# Side-chain swaps in a nanobody against a halobacterial output domain-containing protein

The target was a halobacterial output domain-containing protein.

Target sequence: MTDRDETTTERSPDADEPARGDTFGVGVHVTETELRFVVNVPSDIDSGWTDPDEFQRLVERATWERLDQEQVLRTIATHNPVDETVFLGRITLTPDGTVVAHDLREPVFDAE

Starting nanobody, numbered sequentially along the chain: EVQLVESGGGLVQAGGSLRLSCAASGSILSLFNTGWYRQAPGKQRVVVASITYKGKITYSNSVKGRFTISRDNAKNTVYLQMNSLKPEDTAVYYCWLKGLLSGDYWGQGTQVTVSS

Backbone model:
């Protein structure tokens, strides 16, 4: 019998409403021979992501749809030292690849 | 379109020196990993020296201390200075570029012949 009820807080029928997704940080890591796109995955992901390689690809694709990839990567290759990760911002996606929000920026380098 | 033109090969006596050049057009050389490979008759093409887009230089053990790779970004050219040449250095030398966003490019090759 155990009735742990109530706390009914529902699961409400529509609690998962719109705009649901997870927010990823995105950046480029500089190595001696290449530039790597990196995704910072939040520890509290709770969307229905089932394939880690797929979300990496979706996040990267969505990022480059919003930034000029060639310009960003040439700037980083020219100015940033090996082992640095250049932060490009954050992007919020649902598992089907829909971008809900983003705050992405071109890298800015200043020698000061 | 990236094009590479090697020059500087030729015939030289053992103990001599040669300087190979590889001029690139159609792209900015400093944004590539670049290097020199060689292929002796009947053998596979192997790396001789490389310099990464960040400037790290690596040599094969057989040429270390005798060959020096360098790059002049203003002239868009990579060089291989070859000193203390040995008959075993006889080969066709190829310039090689590997892009950060695209594939590899190869020069046509320049012959180096070291007589004993």

All structures and outcomes here were computed by a predictive model, and none was tested in the laboratory.

Variant 1. The swap p.Lys54Leu replaced a CDR2 lysine that only grazed the target's Thr31, Glu32, Asn80 and Val82. The variant was predicted to bind much more weakly than the starting design, the running best. It had no reliable pose. Even with so little contact, the lysine's positive charge may have been useful near the acidic Glu32.

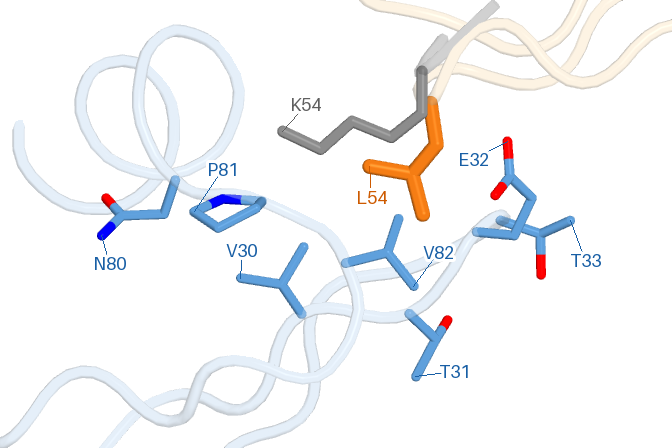
The p.Lys54Leu swap on the earlier pose, near target Glu32 and Asn80, with the old side chain gray, the new one orange and target residues blue. In every panel, a dashed line is a polar contact in that particular model; the text goes by what most predictions agree on, which may be fewer bonds.

Variant 2. Next door, p.Tyr53Leu removed a tyrosine that hydrogen-bonded to the backbone of target Thr31 and lay against Thr33, Glu34, Leu35 and Ala77. This was predicted to be severely damaging. The model could not place the binder with confidence, perhaps because leucine has neither the ring's breadth nor a hydrogen-bond donor in its side chain.

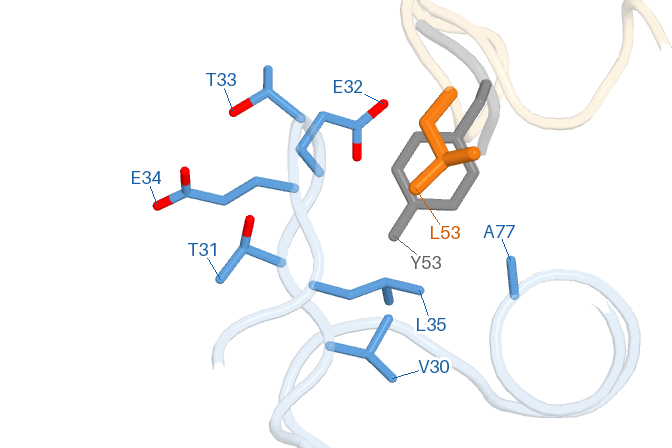
The p.Tyr53Leu swap among target Thr31, Thr33, Glu34, Leu35 and Ala77.

Variant 3. With p.Lys54Val, a short, branched side chain replaced the lysine that skimmed target Glu32 and its neighbors. The swap was predicted to destabilize the complex greatly. Again no dependable pose emerged, suggesting that a nonpolar group was a poor substitute for the charge.

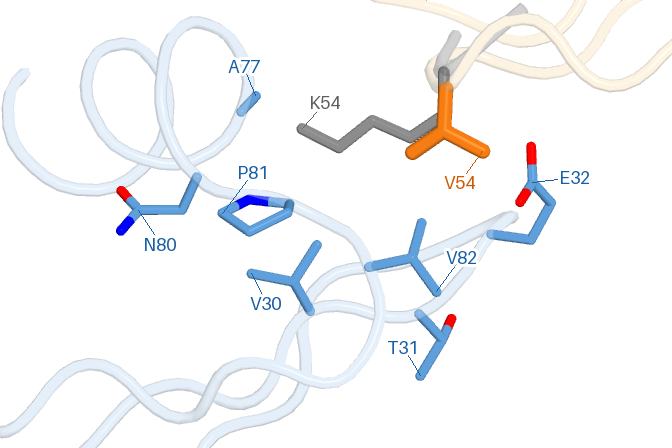
The p.Lys54Val swap on the earlier pose, near target Glu32, Asn80 and Val82.

Variant 4. In p.Thr52His, an imidazole ring replaced a CDR2 threonine that just brushed target Thr33. Much weaker binding was predicted. The binder's position became uncertain. Histidine may have been too bulky beside this target loop, though the slight original contact offered little explanation.

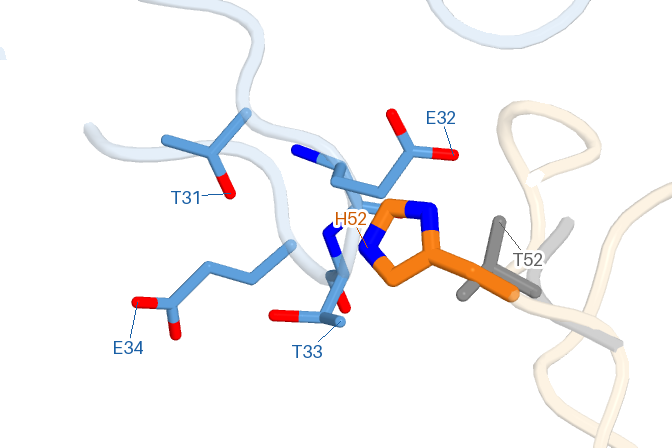
The p.Thr52His swap on the earlier pose, beside target Thr33.

Variant 5. The pair p.Thr52Ser and p.Tyr53Met changed both the threonine near target Thr33 and the tyrosine bonded to target Thr31. Together they were predicted to be highly damaging. No trustworthy pose was found. Loss of the aromatic ring was a plausible cause, as in variant 2, but the serine could also have contributed.

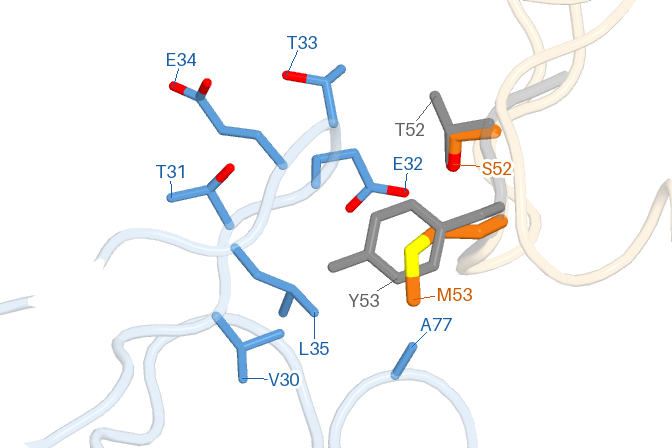
The p.Thr52Ser and p.Tyr53Met swaps on the earlier pose, along target Val30 to Leu35.

Variant 6. In CDR1, p.Asn33Ile replaced an asparagine that hydrogen-bonded to the backbone of target Thr33. The variant was predicted to bind more tightly and became the running best. Isoleucine rested against target Thr33 and Glu34, while binder Thr52 now packed against target Thr33 and binder Leu101 against Arg57. Covering the loop's carbon atoms was apparently worth more than a hydrogen bond that water could also supply.

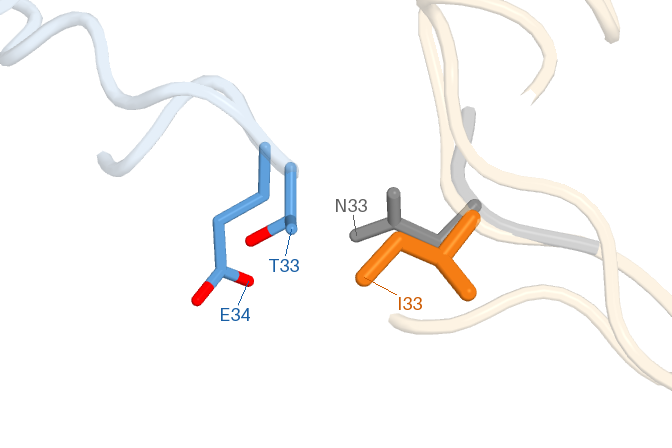
The p.Asn33Ile swap beside target Thr33 and Glu34, with the old binder laid onto the new pose.

Variant 7. The swaps p.Leu31Phe and p.Tyr53Trp enlarged two side chains. Leu31, in CDR1, had touched the target's helical Leu73 and Arg74, while Tyr53 had bonded to target Thr31 and covered Thr33, Glu34 and Leu35. The pair was predicted to stabilize the complex, and both swaps joined the running best. Phe31 additionally reached target Leu35 and Ala77. Trp53 kept the backbone hydrogen bond and extended to target Val30 and Ala77. Larger rings probably filled the space between strand and helix better, although their separate effects were unknown.

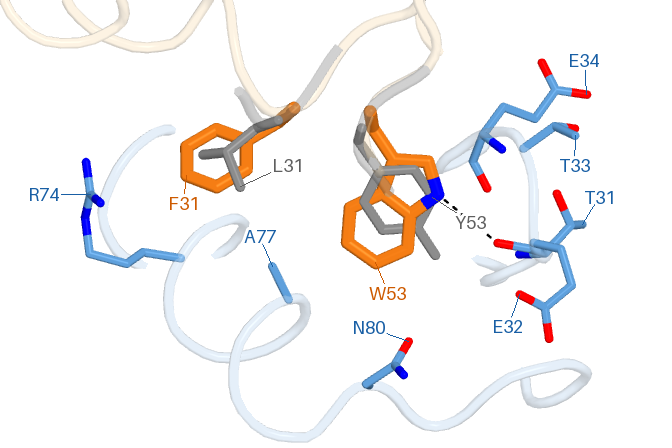
The p.Leu31Phe and p.Tyr53Trp swaps near target Thr31, Glu34, Arg74 and Ala77.

Variant 8. The CDR1 swap p.Phe32Asp put a small acid in place of a ring that leaned on target Leu73. The model predicted far weaker binding. It produced no convincing pose. A carboxylate beside leucine would lose water without gaining a polar partner, and the target's overall acidity may have added repulsion.

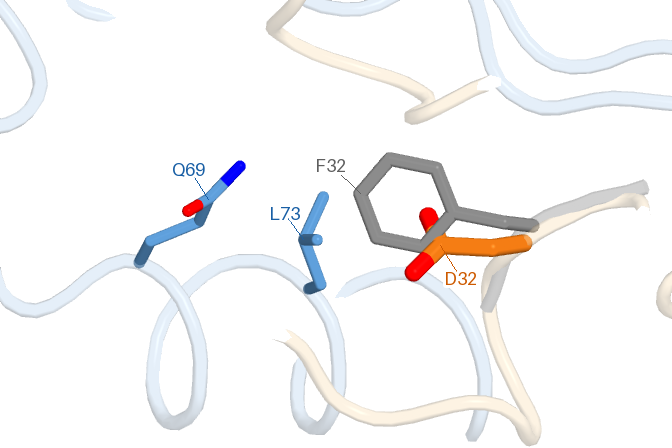
The p.Phe32Asp swap on the earlier pose, near target Gln69 and Leu73.

Variant 9. Here p.Thr52Tyr was combined with p.Leu101His. The threonine had packed against target Thr33, and the CDR3 leucine against target Phe37, Gln56, Arg57 and Glu60. The combination was predicted to destabilize the complex markedly. Tyr52 still met target Thr33, but binder Ile33 no longer did. His101 touched only Gln56, forming a hydrogen bond to it. Crowding at position 52, lost packing at 101, or both could have been responsible.

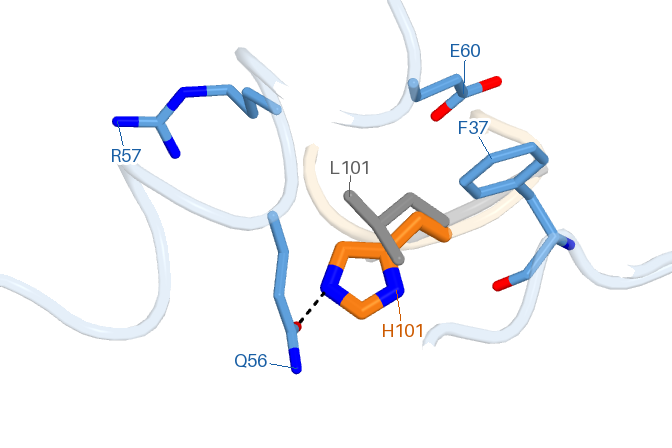
The p.Leu101His swap among target Phe37, Gln56, Arg57 and Glu60.

Variant 10. With p.Phe31Met, a flexible chain replaced the ring lying against target Leu35, Leu73, Arg74 and Ala77. This variant was predicted to bind more weakly. Methionine kept those contacts except Arg74, which binder Ile28 picked up. Since only one residue changed, the result supported a preference for phenylalanine, probably because its flat face suited both the nonpolar patch and the arginine.

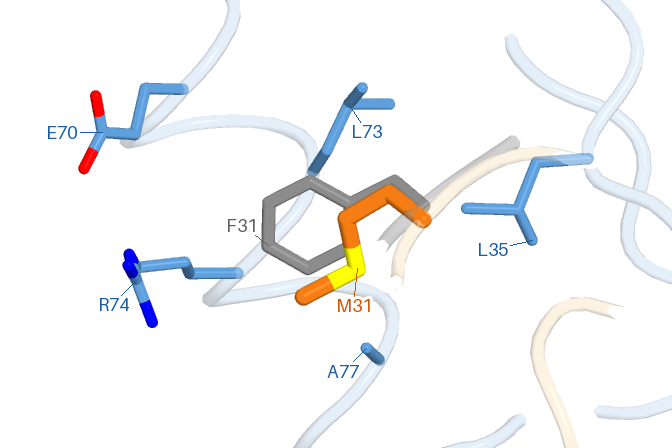
The p.Phe31Met swap among target Leu35, Leu73, Arg74 and Ala77.

Variant 11. Two CDR3 swaps, p.Lys98Ile and p.Leu101Lys, moved a positive charge along the loop. Lys98 had formed a salt bridge with target Glu34, and Leu101 had nestled against target Phe37 and the Gln56 to Glu60 stretch of helix. The pair was predicted to be very damaging. The pose could not be resolved. Removing the bridge and putting a charge near Phe37 were both plausible causes.

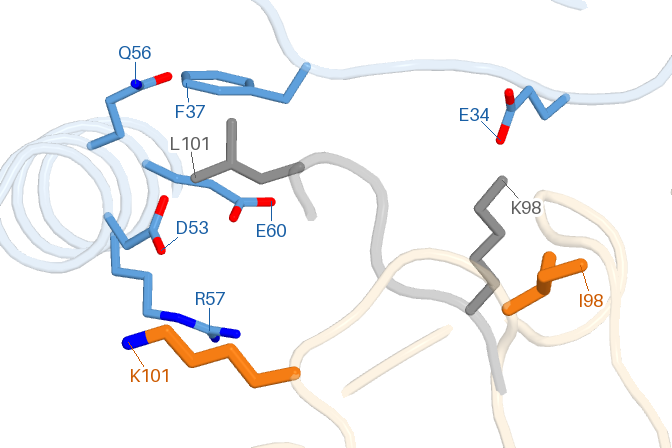
The p.Lys98Ile and p.Leu101Lys swaps on the earlier pose, near target Glu34, Phe37 and Glu60.

Variant 12. The next pair was p.Lys54Thr and p.Ser102Lys. By now Lys54 made a salt bridge with target Glu32 and a hydrogen bond to Asn80, whereas Ser102, in CDR3, had no lasting contact. Binding was predicted to be much weaker. Thr54 touched Glu32 and bonded to its backbone, and Lys102 formed a salt bridge with target Asp53. These additions seemingly did not repay the loss of Lys54, though Lys102 may have carried its own cost.

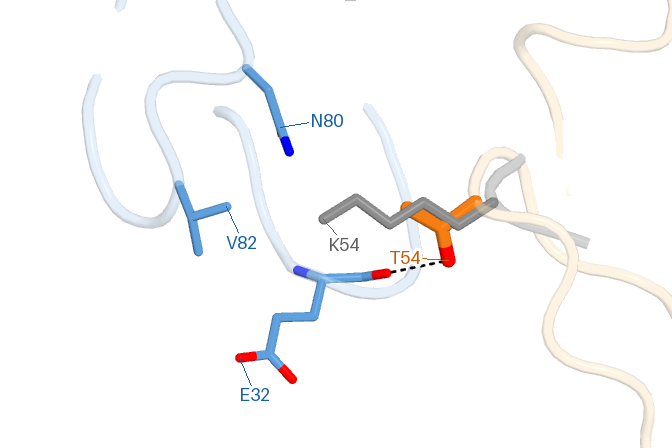
The p.Lys54Thr swap near target Glu32, Asn80 and Val82.

Variant 13. The swaps p.Ile33Asn and p.Trp53Tyr restored two starting residues. Ile33 had covered target Thr33 and Glu34, and Trp53 had spanned target Val30, Thr33 to Leu35, and Ala77. The reversal was predicted to destabilize the complex substantially. Both restored residues hydrogen-bonded to the target backbone, but position 53 lost Val30 and Ala77, and binder Thr52 lost its packing against target Thr33. Close packing again appeared to matter more than an extra hydrogen bond.

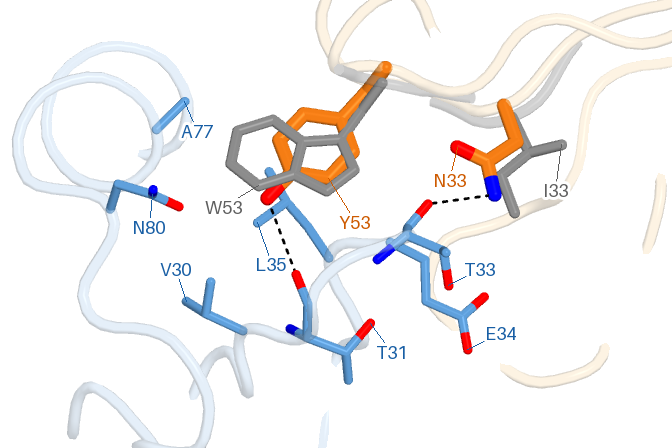
The p.Ile33Asn and p.Trp53Tyr swaps near target Val30, Thr33, Glu34 and Ala77.

Variant 14. In CDR1, p.Ile28Lys introduced a positive charge where isoleucine rested on target Glu70. The variant was predicted to bind far more weakly. Lysine touched Glu70 without forming a salt bridge, and binder Phe31 also came against it. Meanwhile, binder Lys54 lost its hydrogen bond to target Asn80, and Lys98 its bridge to Glu34. The binder may have shifted, so that a seemingly complementary charge cost interactions elsewhere.

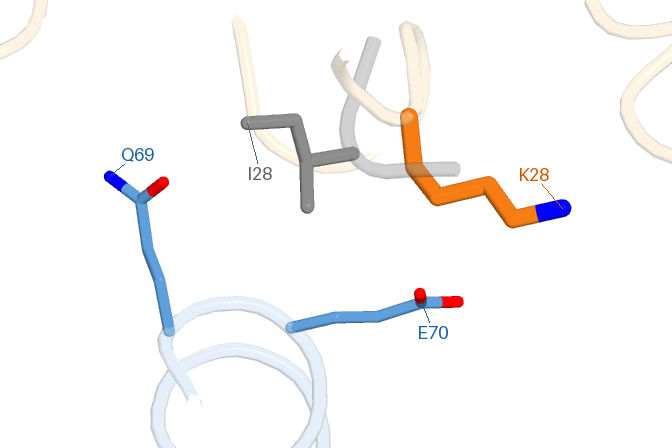
The p.Ile28Lys swap beside target Gln69 and Glu70.

Variant 15. In CDR3, p.Leu100Phe came with p.Ser102Asn. Leu100 had contacted target Leu35, Phe37, Trp64 and Leu73, with a main-chain hydrogen bond to Phe37, while Ser102 had no steady partner. The pair was predicted to be advantageous and was carried into the running best. Phe100 lacked that hydrogen bond but kept the packing and added target Arg36 and Glu60. Asn102 hydrogen-bonded to target Glu60, Arg61 and the Arg57 backbone, and the backbone of binder Leu101 bonded to Glu60. A fuller hydrophobic pocket, an amide suited to the charged helix, or both could explain the gain.

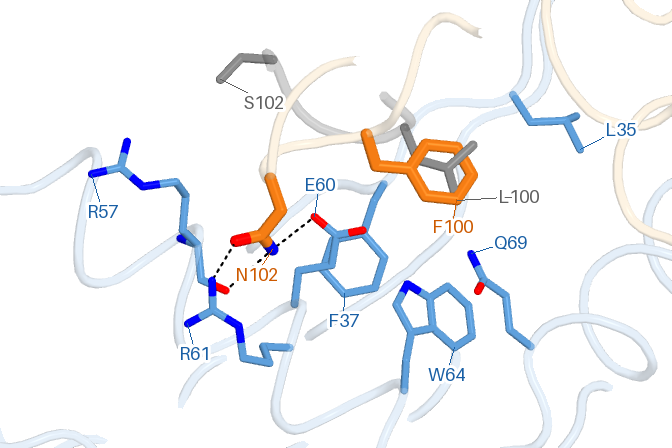
The p.Leu100Phe and p.Ser102Asn swaps near target Phe37, Arg57, Glu60, Arg61 and Trp64.

Variant 16. The swap p.Ile28Leu changed the branching of the side chain touching target Glu70. It was predicted to be tolerated, with essentially unchanged binding, and the running best kept isoleucine. Leucine reached target Gln69 as well as Glu70, and binder Ser27 gained a hydrogen bond to Glu70. The added contacts brought no evident benefit, suggesting that either aliphatic shape would serve.

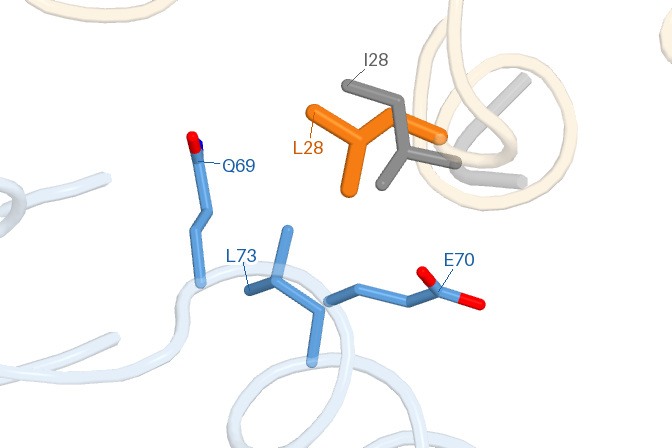
The p.Ile28Leu swap near target Gln69, Glu70 and Leu73.

Variant 17. In CDR2, p.Trp53Phe and p.Lys54Leu replaced the broad ring bonded to target Thr31 and the lysine paired with target Glu32 and Asn80. Weaker binding was predicted. Phe53 kept most of the packing but lost Val30 and the hydrogen bond, while Leu54 merely rested against Glu32. Losing polar anchors probably hurt, though the cost could not be divided between the swaps.

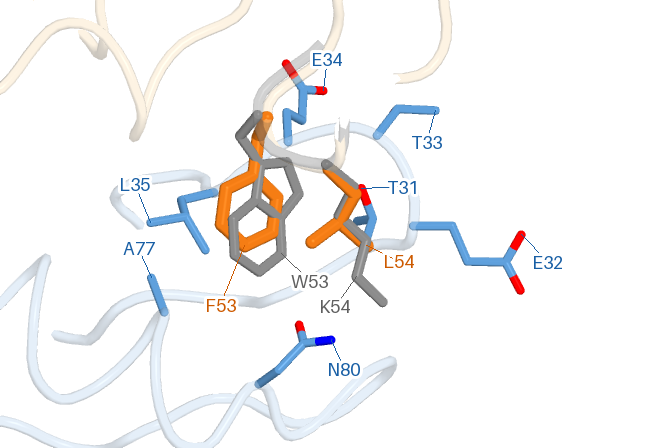
The p.Trp53Phe and p.Lys54Leu swaps near target Thr31, Glu32, Leu35 and Asn80.

Variant 18. The swap p.Phe100Pro replaced the ring seated among target Leu35, Arg36, Phe37, Glu60, Trp64 and Leu73. It was predicted to destabilize the complex severely. Proline only grazed target Glu60 and Gln69. Binder Leu101 slid from target Phe37 and Gln56 toward Arg61, and Lys54 lost its bond to Asn80, despite some new CDR1 contacts. The small, rigid residue probably left the pocket empty and bent CDR3.

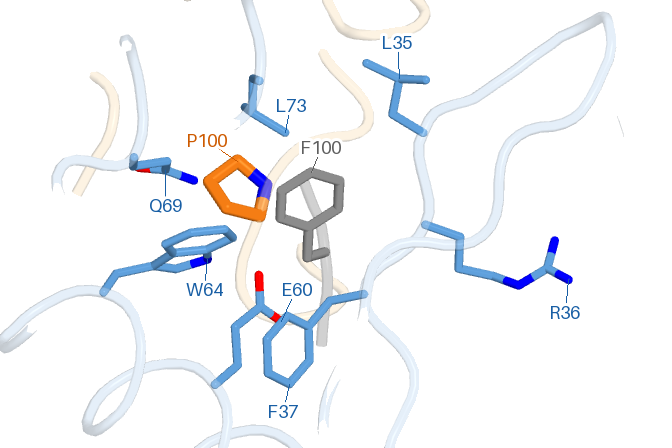
The p.Phe100Pro swap among target Leu35, Phe37, Glu60, Trp64 and Leu73.

The best design overall was variant 15, carrying p.Leu31Phe, p.Asn33Ile, p.Tyr53Trp, p.Leu100Phe and p.Ser102Asn. It had a confidently modelled interface and was predicted to bind much more tightly than the starting nanobody.

Final sequence: EVQLVESGGGLVQAGGSLRLSCAASGSILSFFITGWYRQAPGKQRVVVASITWKGKITYSNSVKGRFTISRDNAKNTVYLQMNSLKPEDTAVYYCWLKGFLNGDYWGQGTQVTVSS

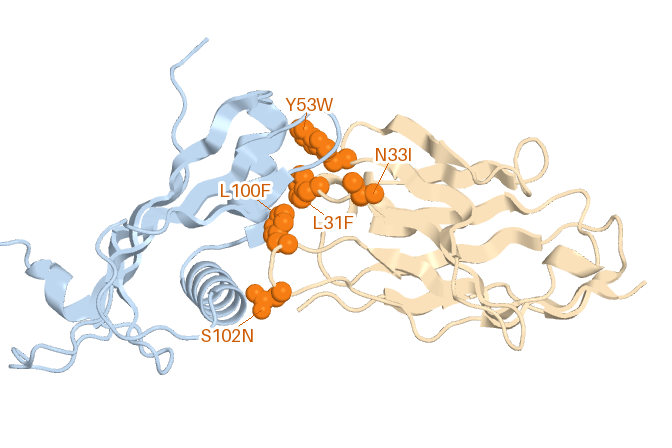
The whole final complex, with the target pale blue, the binder pale orange and the side chains that differ from the start as orange spheres.

For this target, the predictions favored large aromatic side chains over the nonpolar surface between strands and helices: binder Phe31 and Phe32 at target Leu73, Phe100 among Leu35, Phe37 and Trp64, and Trp53 reaching Val30 and Ala77 while bonding to the Thr31 backbone. Aliphatic residues suited the neighboring sites, with binder Ile33 at target Glu34, Leu101 at Phe37, and isoleucine or leucine at position 28. The small Thr52 was best left alone.

The favored polar residues had specific partners: binder Lys54 with target Glu32 and Asn80, Lys98 with Glu34, and Asn102 with Arg57, Glu60 and Arg61. The evidence for binder positions 98, 101 and 102 came only from paired swaps. The predictions argued against shrinking the rings, removing those lysines, putting proline at position 100, or placing charges at packing positions, even beside an oppositely charged target residue.